The target is a C-CAP/cofactor C-like domain-containing protein from Bilateria, possibly a single domain of it, with the sequence: MPTLSTTASQPPKLVLEGNKWVVEYQHNQPNLKIDETNMKHTVYIYKCTNSTIRIVGKVNSIVLDSCTKVGLQFDSVVSLVEFINCKSTKLQVIDFVPTIQIEKTDGCHIYLSKKSLQTEFITSKSSEMTVNVPFGDGEYREIPVPEQFKTKLNPGEKSLTTVPNESAGV

The starting design is a minibinder of 66 residues: QYFFPLYSPEQLRMLARAMGEGEFRQFAAELEEYLRRNGKDPEASERLIAEVRQAHREGLAARARQ

Structure prediction before any mutation:
Amino acid sequence: MPTLSTTASQPPKLVLEGNKWVVEYQHNQPNLKIDETNMKHTVYIYKCTNSTIRIVGKVNSIVLDSCTKVGLQFDSVVSLVEFINCKSTKLQVIDFVPTIQIEKTDGCHIYLSKKSLQTEFITSKSSEMTVNVPFGDGEYREIPVPEQFKTKLNPGEKSLTTVPNESAGV
Amino acid sequence: QYFFPLYSPEQLRMLARAMGEGEFRQFAAELEEYLRRNGKDPEASERLIAEVRQAHREGLAARARQ
């Protein structure tokens, strides 16, 4: 097999730099772990593929940027979890997160804990999203996140009203 | 121990390949129970379990050659 000099892979990285956990270029790593965390730590996950990451403890925030086929499991987050430009991602919330943002992402399946039923979801330019709500012992009810909307001009012509388009629900 | 929905079949095989015998015995038992309770296709579940067991055997064999 010839060596392709024009195909360069970036070295994988998983390191704490100051208060920022940097997880980059991890490929085919189903058992990555971050522990010894605190609430000042942020976690940045970039260009990882076909991997699963466990974050132990409470951290301030987590960002997944340009990841494909990545699973994330965490205990608690103080601020938010954000998915940016991702494909085929999955998340399990063990304890709590106040907000999950999903942007430019196709395929994002969230499994909430019973303590995180008030989590707010902010989505844009994204598709194939589900929120799985726990009920009973280890069971989940899958709820699709709306992806299509109707917008109408309000009477008086100074504002708009937008609602989900029920006929496109999945 | 494992929240199996987070893992693809490929990832499950990768995990199994790296496991020792004791750890694998626990992993396989948990996966079989998960698939029994949640699997929609018994034949697909059997194939996945067989593939996972084969990956484990291959991992053991590869390490024995080193």

The site spans several strands of the target and their adjoining loops. A loop near the binder's N-terminus lies against the strands, where its Phe3, Pro5, Leu6 and Tyr7 together cover target residues Thr52, Gln73, Lys90, Leu91, Gln92, Tyr111 and Tyr140. The binder's first helix then presents Glu10, Gln11, Met14 and Leu15 to a largely polar patch around the target's Pro30 and Asn50. All structures and outcomes described here are computed predictions, not measurements. Each mutant is made from, and compared with, the best design so far, called the template.

The first mutant carries Q11M. The binder's Gln11 rests against target Pro30, Asn50 and Ser51 and forms hydrogen bonds with Asn50 and Thr52. With Q11M in place, predicted binding is about the same as for the template, which stays unchanged. Methionine keeps the packing but loses the hydrogen bonds, and binder Leu15 parts from target Asn31. The bonds apparently contribute little net stability.

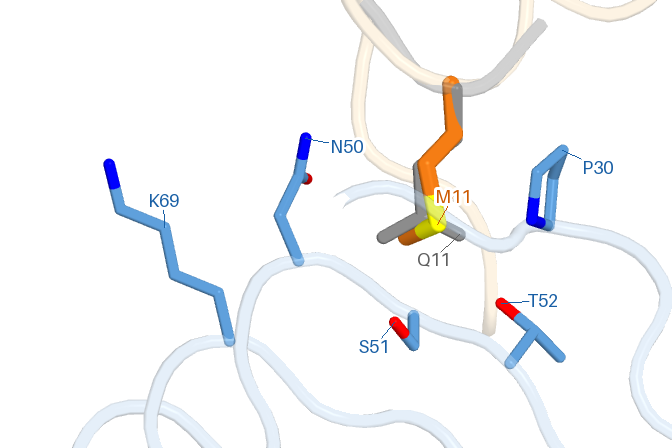
Q11M beside target Pro30, Asn50, Ser51 and Thr52, with the old side chain in gray, the new one in orange and target residues in blue. Each close-up shows one of several predicted models, with close polar atoms joined by dashes; the description keeps to bonds found in a majority of the models.

L6R replaces the binder loop leucine that sits among target Thr52, Gln73, Lys90, Leu91 and Gln92. In short, binding is likely far worse. The mutant cannot be placed reliably on the target, so its contacts are unknown. A long, charged side chain is probably costly to bury here, particularly near a lysine.

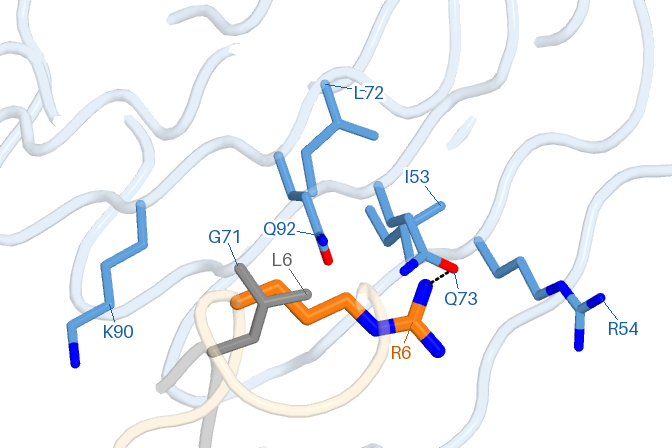
L6R with target Arg54, Gln73, Lys90 and Gln92.

F3L alters the binder's Phe3, whose ring lies against target Gln92, Tyr111 and Tyr140. According to the model, the replacement likely diminishes binding greatly. Leucine touches target Gln73 and Gln92 but neither tyrosine, and new hydrogen bonds from binder Asn38 to the backbone of target Gly138 and Tyr140 do not compensate. Hydrophobicity alone seems a poor substitute for contact between aromatic rings.

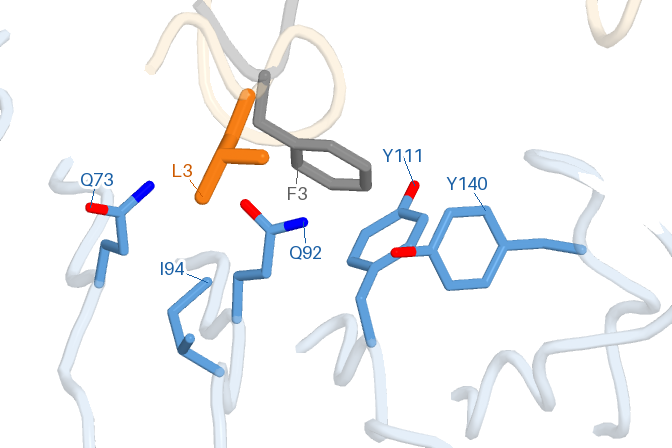
F3L with target Gln73, Gln92, Tyr111 and Tyr140.

E10Q removes the charge from the binder's Glu10, which forms a hydrogen bond with target Asn50. With E10Q in place, computed binding is much like that of the template, and the replacement is not kept. Glutamine makes the same bond, suggesting that this contact needs no charge. Binder Leu15 again leaves target Asn31.

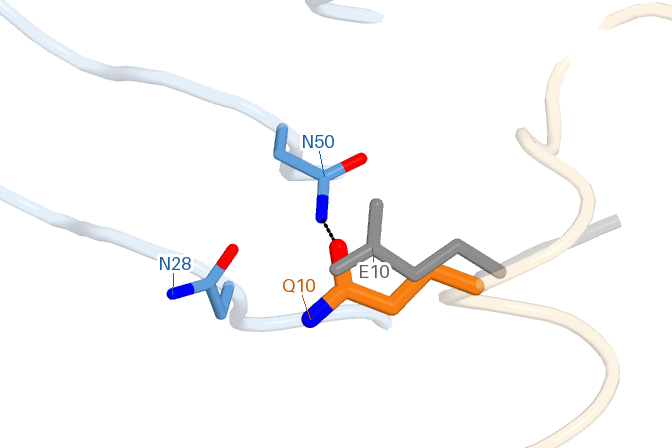
E10Q with target Asn28 and Asn50.

E10D instead keeps the charge and shortens this partner of target Asn50 by one methylene group. The result is likely better binding, and this mutant becomes the template. Aspartate only grazes Asn50, and the contact between binder Leu15 and target Asn31 is lost, so the contacts do not explain the gain.

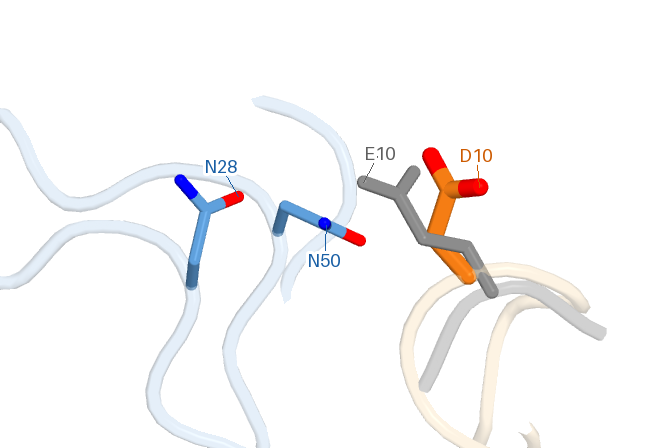
E10D with target Asn28 and Asn50.

On the new template, Q11S shortens the binder glutamine that reaches target Pro30, Asn50, Ser51 and Thr52. The model indicates that it likely has no effect on binding, and the template stands. Serine makes only glancing contact with Pro30, Asn50 and Thr52, and binder Leu6 no longer rests on target Thr52. Water may satisfy this polar patch about as well as glutamine does.

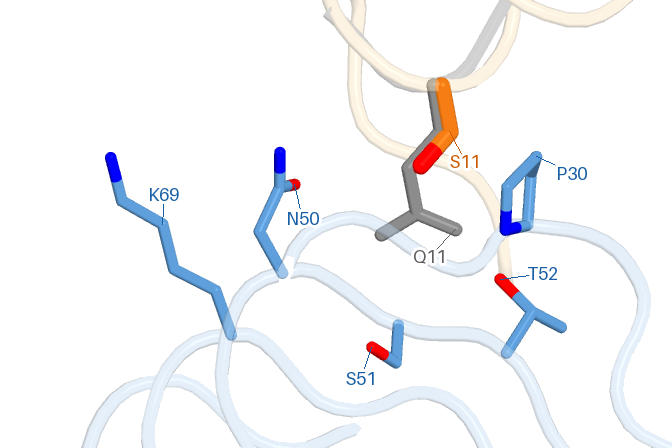
Q11S with target Pro30, Asn50, Ser51 and Thr52.

Q11W puts a bulky indole where the same glutamine meets target Pro30, Asn50, Ser51 and Thr52. With tryptophan in place, binding is predicted to be far weaker than for the template. No dependable bound arrangement emerges. Since methionine and serine are both accepted, the likely difficulty is a lack of room for a large, rigid ring system.

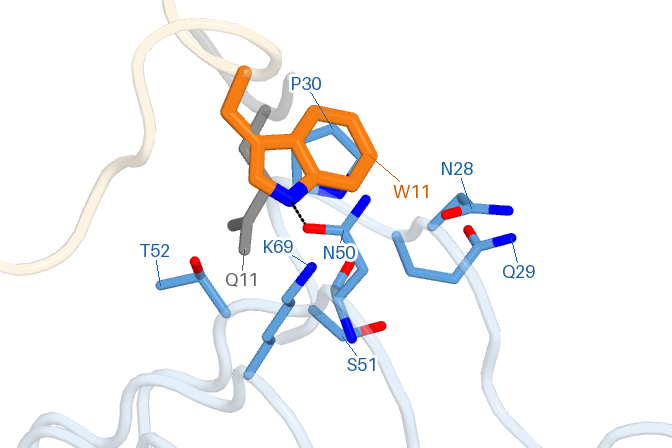
Q11W with target Asn28, Pro30, Asn50 and Thr52.

Q11N retains the amide through which binder Gln11 bonds to target Asn50 and Thr52, but on a shorter side chain. In brief, there is likely no change in binding, and glutamine stays. Asparagine touches target Pro30 and forms hydrogen bonds with Thr52 and the backbone of Asn50. Binder Asp10 also gains a bond to Asn50, while binder Leu6 loses its packing against Thr52. The exact hydrogen-bond pattern at position 11 again appears unimportant.

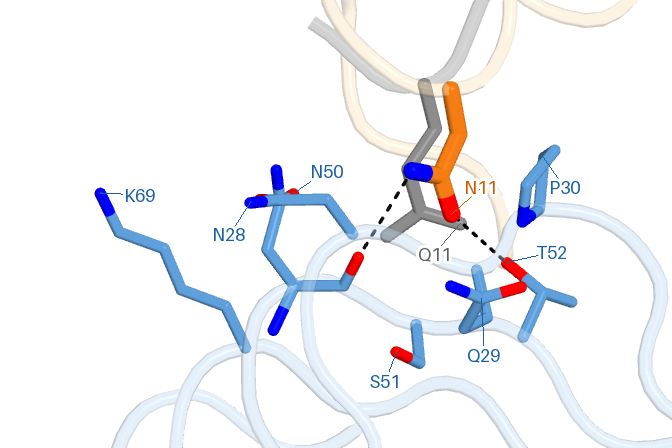
Q11N with target Pro30, Asn50, Ser51 and Thr52.

F3Y adds a hydroxyl to the binder ring that lies against target Gln92, Tyr111 and Tyr140. From what the model says, this likely diminishes binding severely. The mutant's position on the target is too uncertain for contacts to be assigned. Aromatic character is evidently not enough, perhaps because the hydroxyl finds neither space nor a bonding partner.

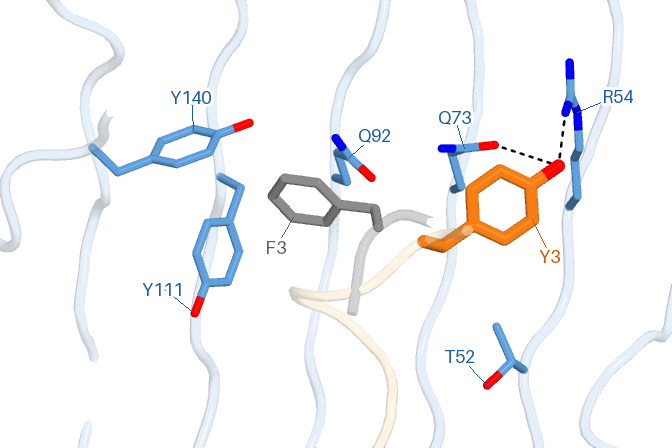
F3Y with target Gln73, Gln92, Tyr111 and Tyr140.

L6Y replaces the binder's Leu6, which in this template contacts target Thr52, Gly71, Leu72, Gln73, Lys90, Leu91 and Gln92 and makes a backbone hydrogen bond to Thr52. With L6Y in place, expected binding is much weaker than for the template. The prediction settles on no reliable complex. Tyrosine is plausibly too long and too flat for so closely surrounded a position.

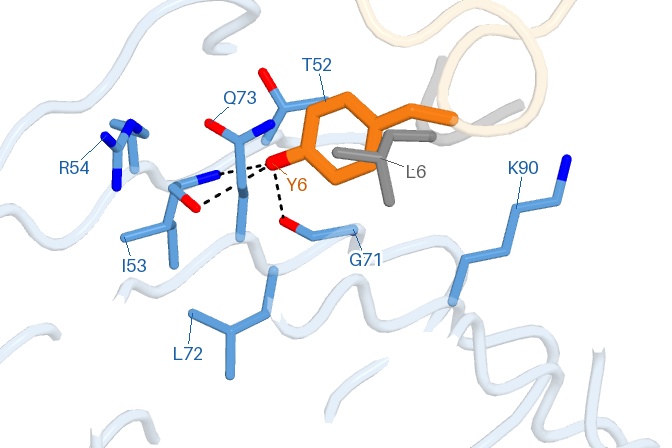
L6Y with target Thr52, Gly71, Leu72, Gln73 and Lys90.

F3L recurs, now in the presence of E10D, and removes the binder ring from target Gln92, Tyr111 and Tyr140. The outcome is likely far worse binding. Leucine touches only target Gln73, while binder Gln11 and Met14 lose their packing on target Ser51 and Asn28, respectively. In both backgrounds, the predicted decline accompanies separation from the two tyrosines, which points to that contact as a cause.

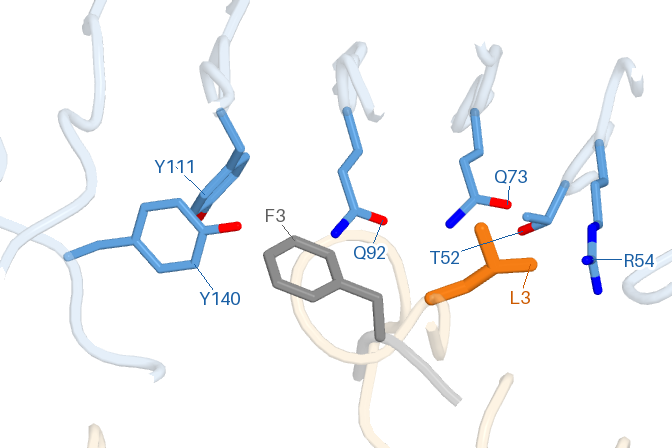
F3L in the E10D background, with target Gln73, Gln92, Tyr111 and Tyr140.

S8P changes a binder loop residue just ahead of the first helix, where serine forms a hydrogen bond with target Asn50. By the model's account, S8P likely enhances binding, and it joins E10D in the template. Proline gives up that bond and leans on target Lys69. Binder Asp10 now forms a salt bridge with Lys69 and a hydrogen bond with Asn50, and binder Leu15 regains target Asn31, although binder Leu6 leaves target Leu72. Because proline restricts the backbone, it may hold the start of the helix in an orientation that favors these contacts.

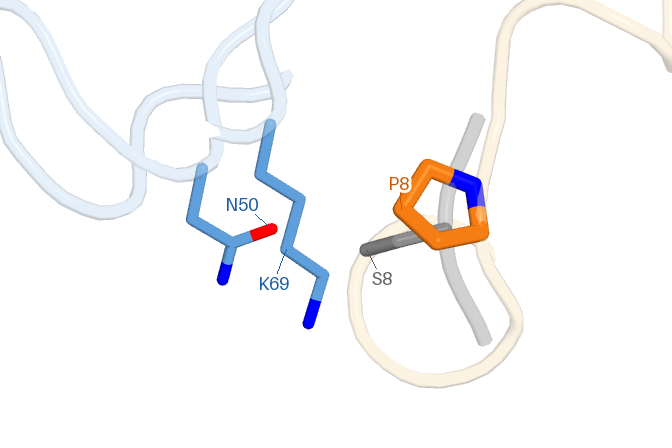
S8P with target Asn50 and Lys69.

R37M lies in the binder's second helix, where Arg37 makes a salt bridge with target Glu139 and a hydrogen bond to the backbone of target Asp137. With R37M in place, modelled binding is about equal to that of the template, which is retained. Methionine has no persistent contact with the target. The arginine's interactions may therefore only just repay the cost of ordering its side chain and stripping away water.

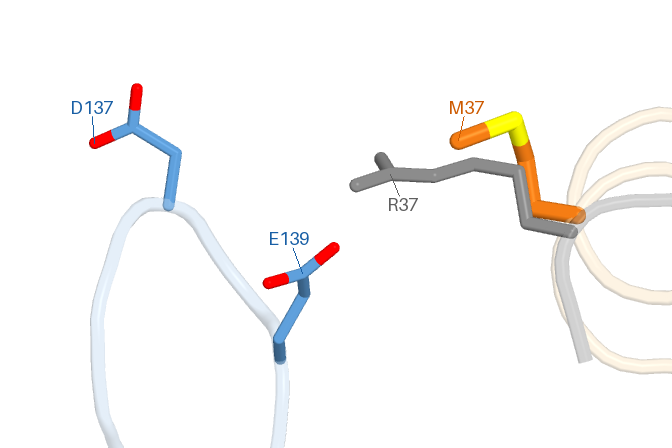
R37M with target Asp137 and Glu139.

L6F introduces a nonpolar ring where binder Leu6 meets target Thr52, Gln73, Lys90, Leu91 and Gln92. Put briefly, binding is likely much worse. Phenylalanine keeps all these neighbors and adds target Gly71 and Leu72, while binder Arg37 loses its bond to target Asp137. The contacts alone do not account for so large a decline, though the wider footprint may reflect crowding, as suspected for tyrosine.

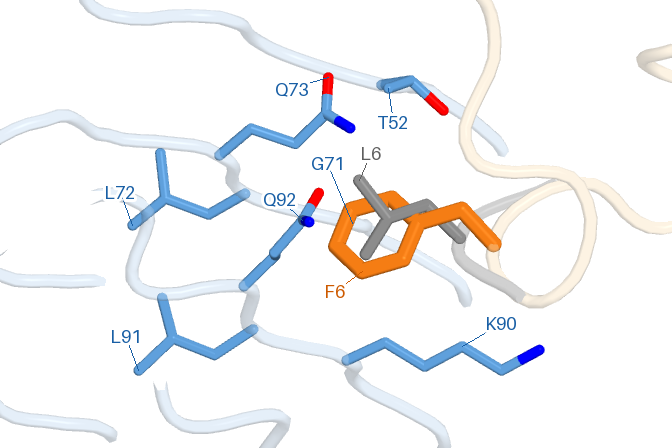
L6F with target Thr52, Gly71, Leu72, Gln73 and Lys90 to Gln92.

L6V puts a smaller, beta-branched residue in place of the same leucine, which spans the target strands from Thr52 across Gln73 to Lys90, Leu91 and Gln92. The model suggests that it likely diminishes binding, though less than the other replacements here. Valine keeps target Lys90, Leu91 and Gln92 but loses Thr52 and Gln73, and binder Arg37 gains packing against target Asp137. Valine seems to have suitable chemistry but too little reach.

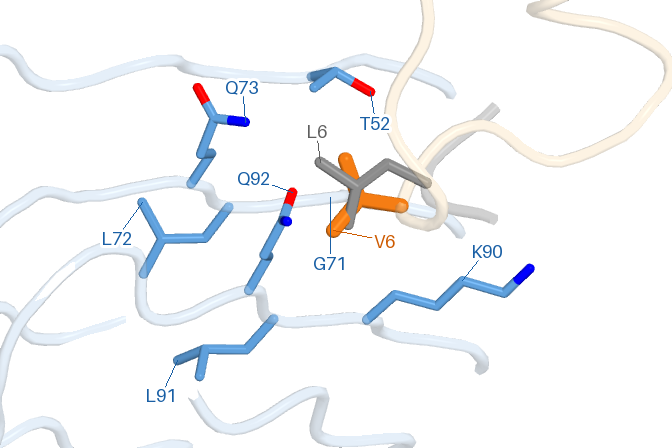
L6V with target Thr52, Gln73 and Lys90 to Gln92.

Y7R exchanges the binder loop tyrosine that rests on target Thr52 for a flexible, charged residue. With Y7R in place, predicted binding is far weaker than for the template. Arginine still touches Thr52 and adds hydrogen bonds to target Asn31 and the backbone of target Pro30. However, binder Phe3 abandons target Gln92, Tyr111 and Tyr140 for Gln73. The local gains apparently come with a shift of the loop that sacrifices a more valuable contact.

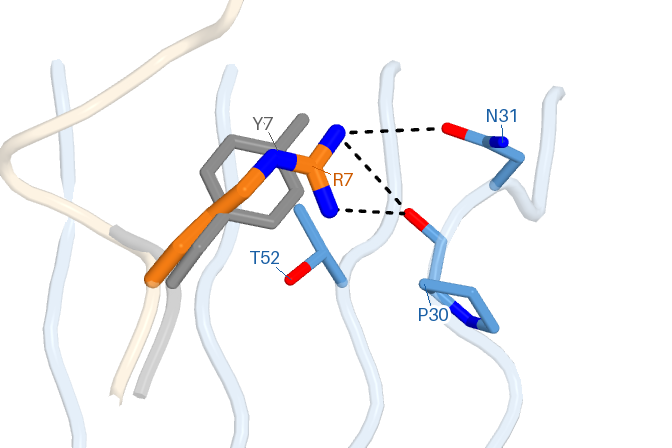
Y7R with target Pro30, Asn31 and Thr52.

F3G removes altogether the binder side chain that contacts target Gln92, Tyr111 and Tyr140. The prediction, in short, is far worse binding. Glycine makes only a backbone hydrogen bond to Gln92, and new polar contacts from binder Arg37 and Asn38 to target Asp137 and Gly138, respectively, do not make up the difference. Loss of the ring's packing is the likely cause, perhaps compounded by a more flexible loop.

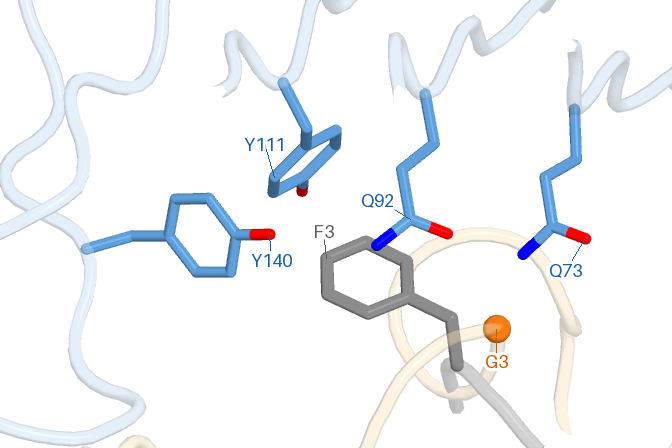
F3G with target Gln73, Gln92, Tyr111 and Tyr140.

P5W replaces the binder's Pro5, which lies against target Tyr111 and forms a backbone hydrogen bond to target Lys90. According to the model, it likely diminishes binding. Tryptophan preserves both interactions, adds packing against target Gln92 and Tyr140, and forms a hydrogen bond with Gln92. Meanwhile binder Phe3 moves off the two tyrosines toward target Gln73 and Ile94, and binder Leu6 loses target Thr52. The indole seems to compete with Phe3 for the same surface.

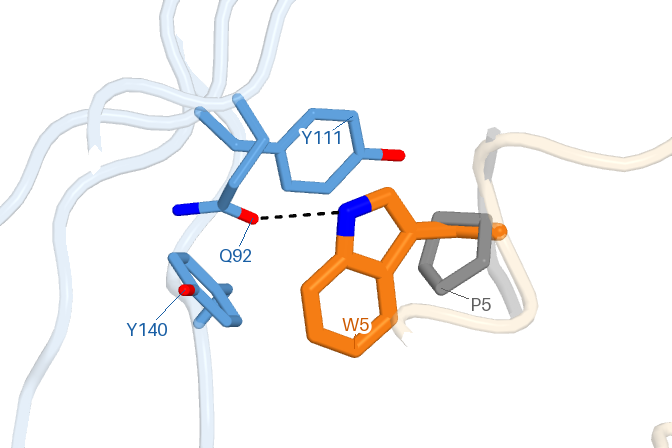
P5W with target Gln92, Tyr111 and Tyr140.

The best design overall is E10D/S8P, which has a confidently modelled interface and is predicted to bind far better than the starting design. Its sequence is: QYFFPLYPPDQLRMLARAMGEGEFRQFAAELEEYLRRNGKDPEASERLIAEVRQAHREGLAARARQ

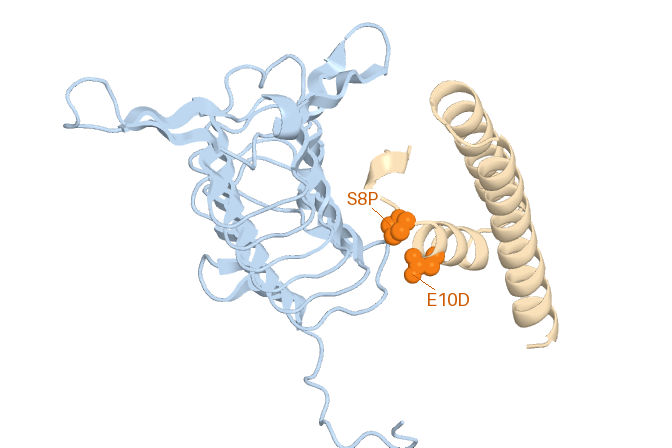
The whole E10D/S8P complex, with the target in pale blue, the binder in pale orange and the replaced side chains as orange spheres.

The predictions favor a binder whose N-terminal loop fits the target strands closely. Binder position 3 calls for phenylalanine against target Gln92, Tyr111 and Tyr140, a role that leucine, glycine and even tyrosine do not fill. Position 6 calls for leucine, which reaches from target Thr52 to Gln92, whereas valine falls short and aromatic residues or arginine fare much worse. Binder Pro5 and Tyr7 are best retained, since the one replacement tried at each displaces Phe3 even while making new contacts of its own.

The predicted gains lie where this loop enters the first helix, with proline at binder position 8 and aspartate at position 10 together engaging target Lys69 and Asn50. Binder Met14 and Leu15 cover target Pro30, but their preferences remain untested. Position 11 accepts small or flexible side chains, though not tryptophan, and position 37 can lose its salt bridge with little computed effect. Above all, the predictions argue against adding bulk or hydrogen bonds at the expense of the fit of the binder's Phe3 and Leu6.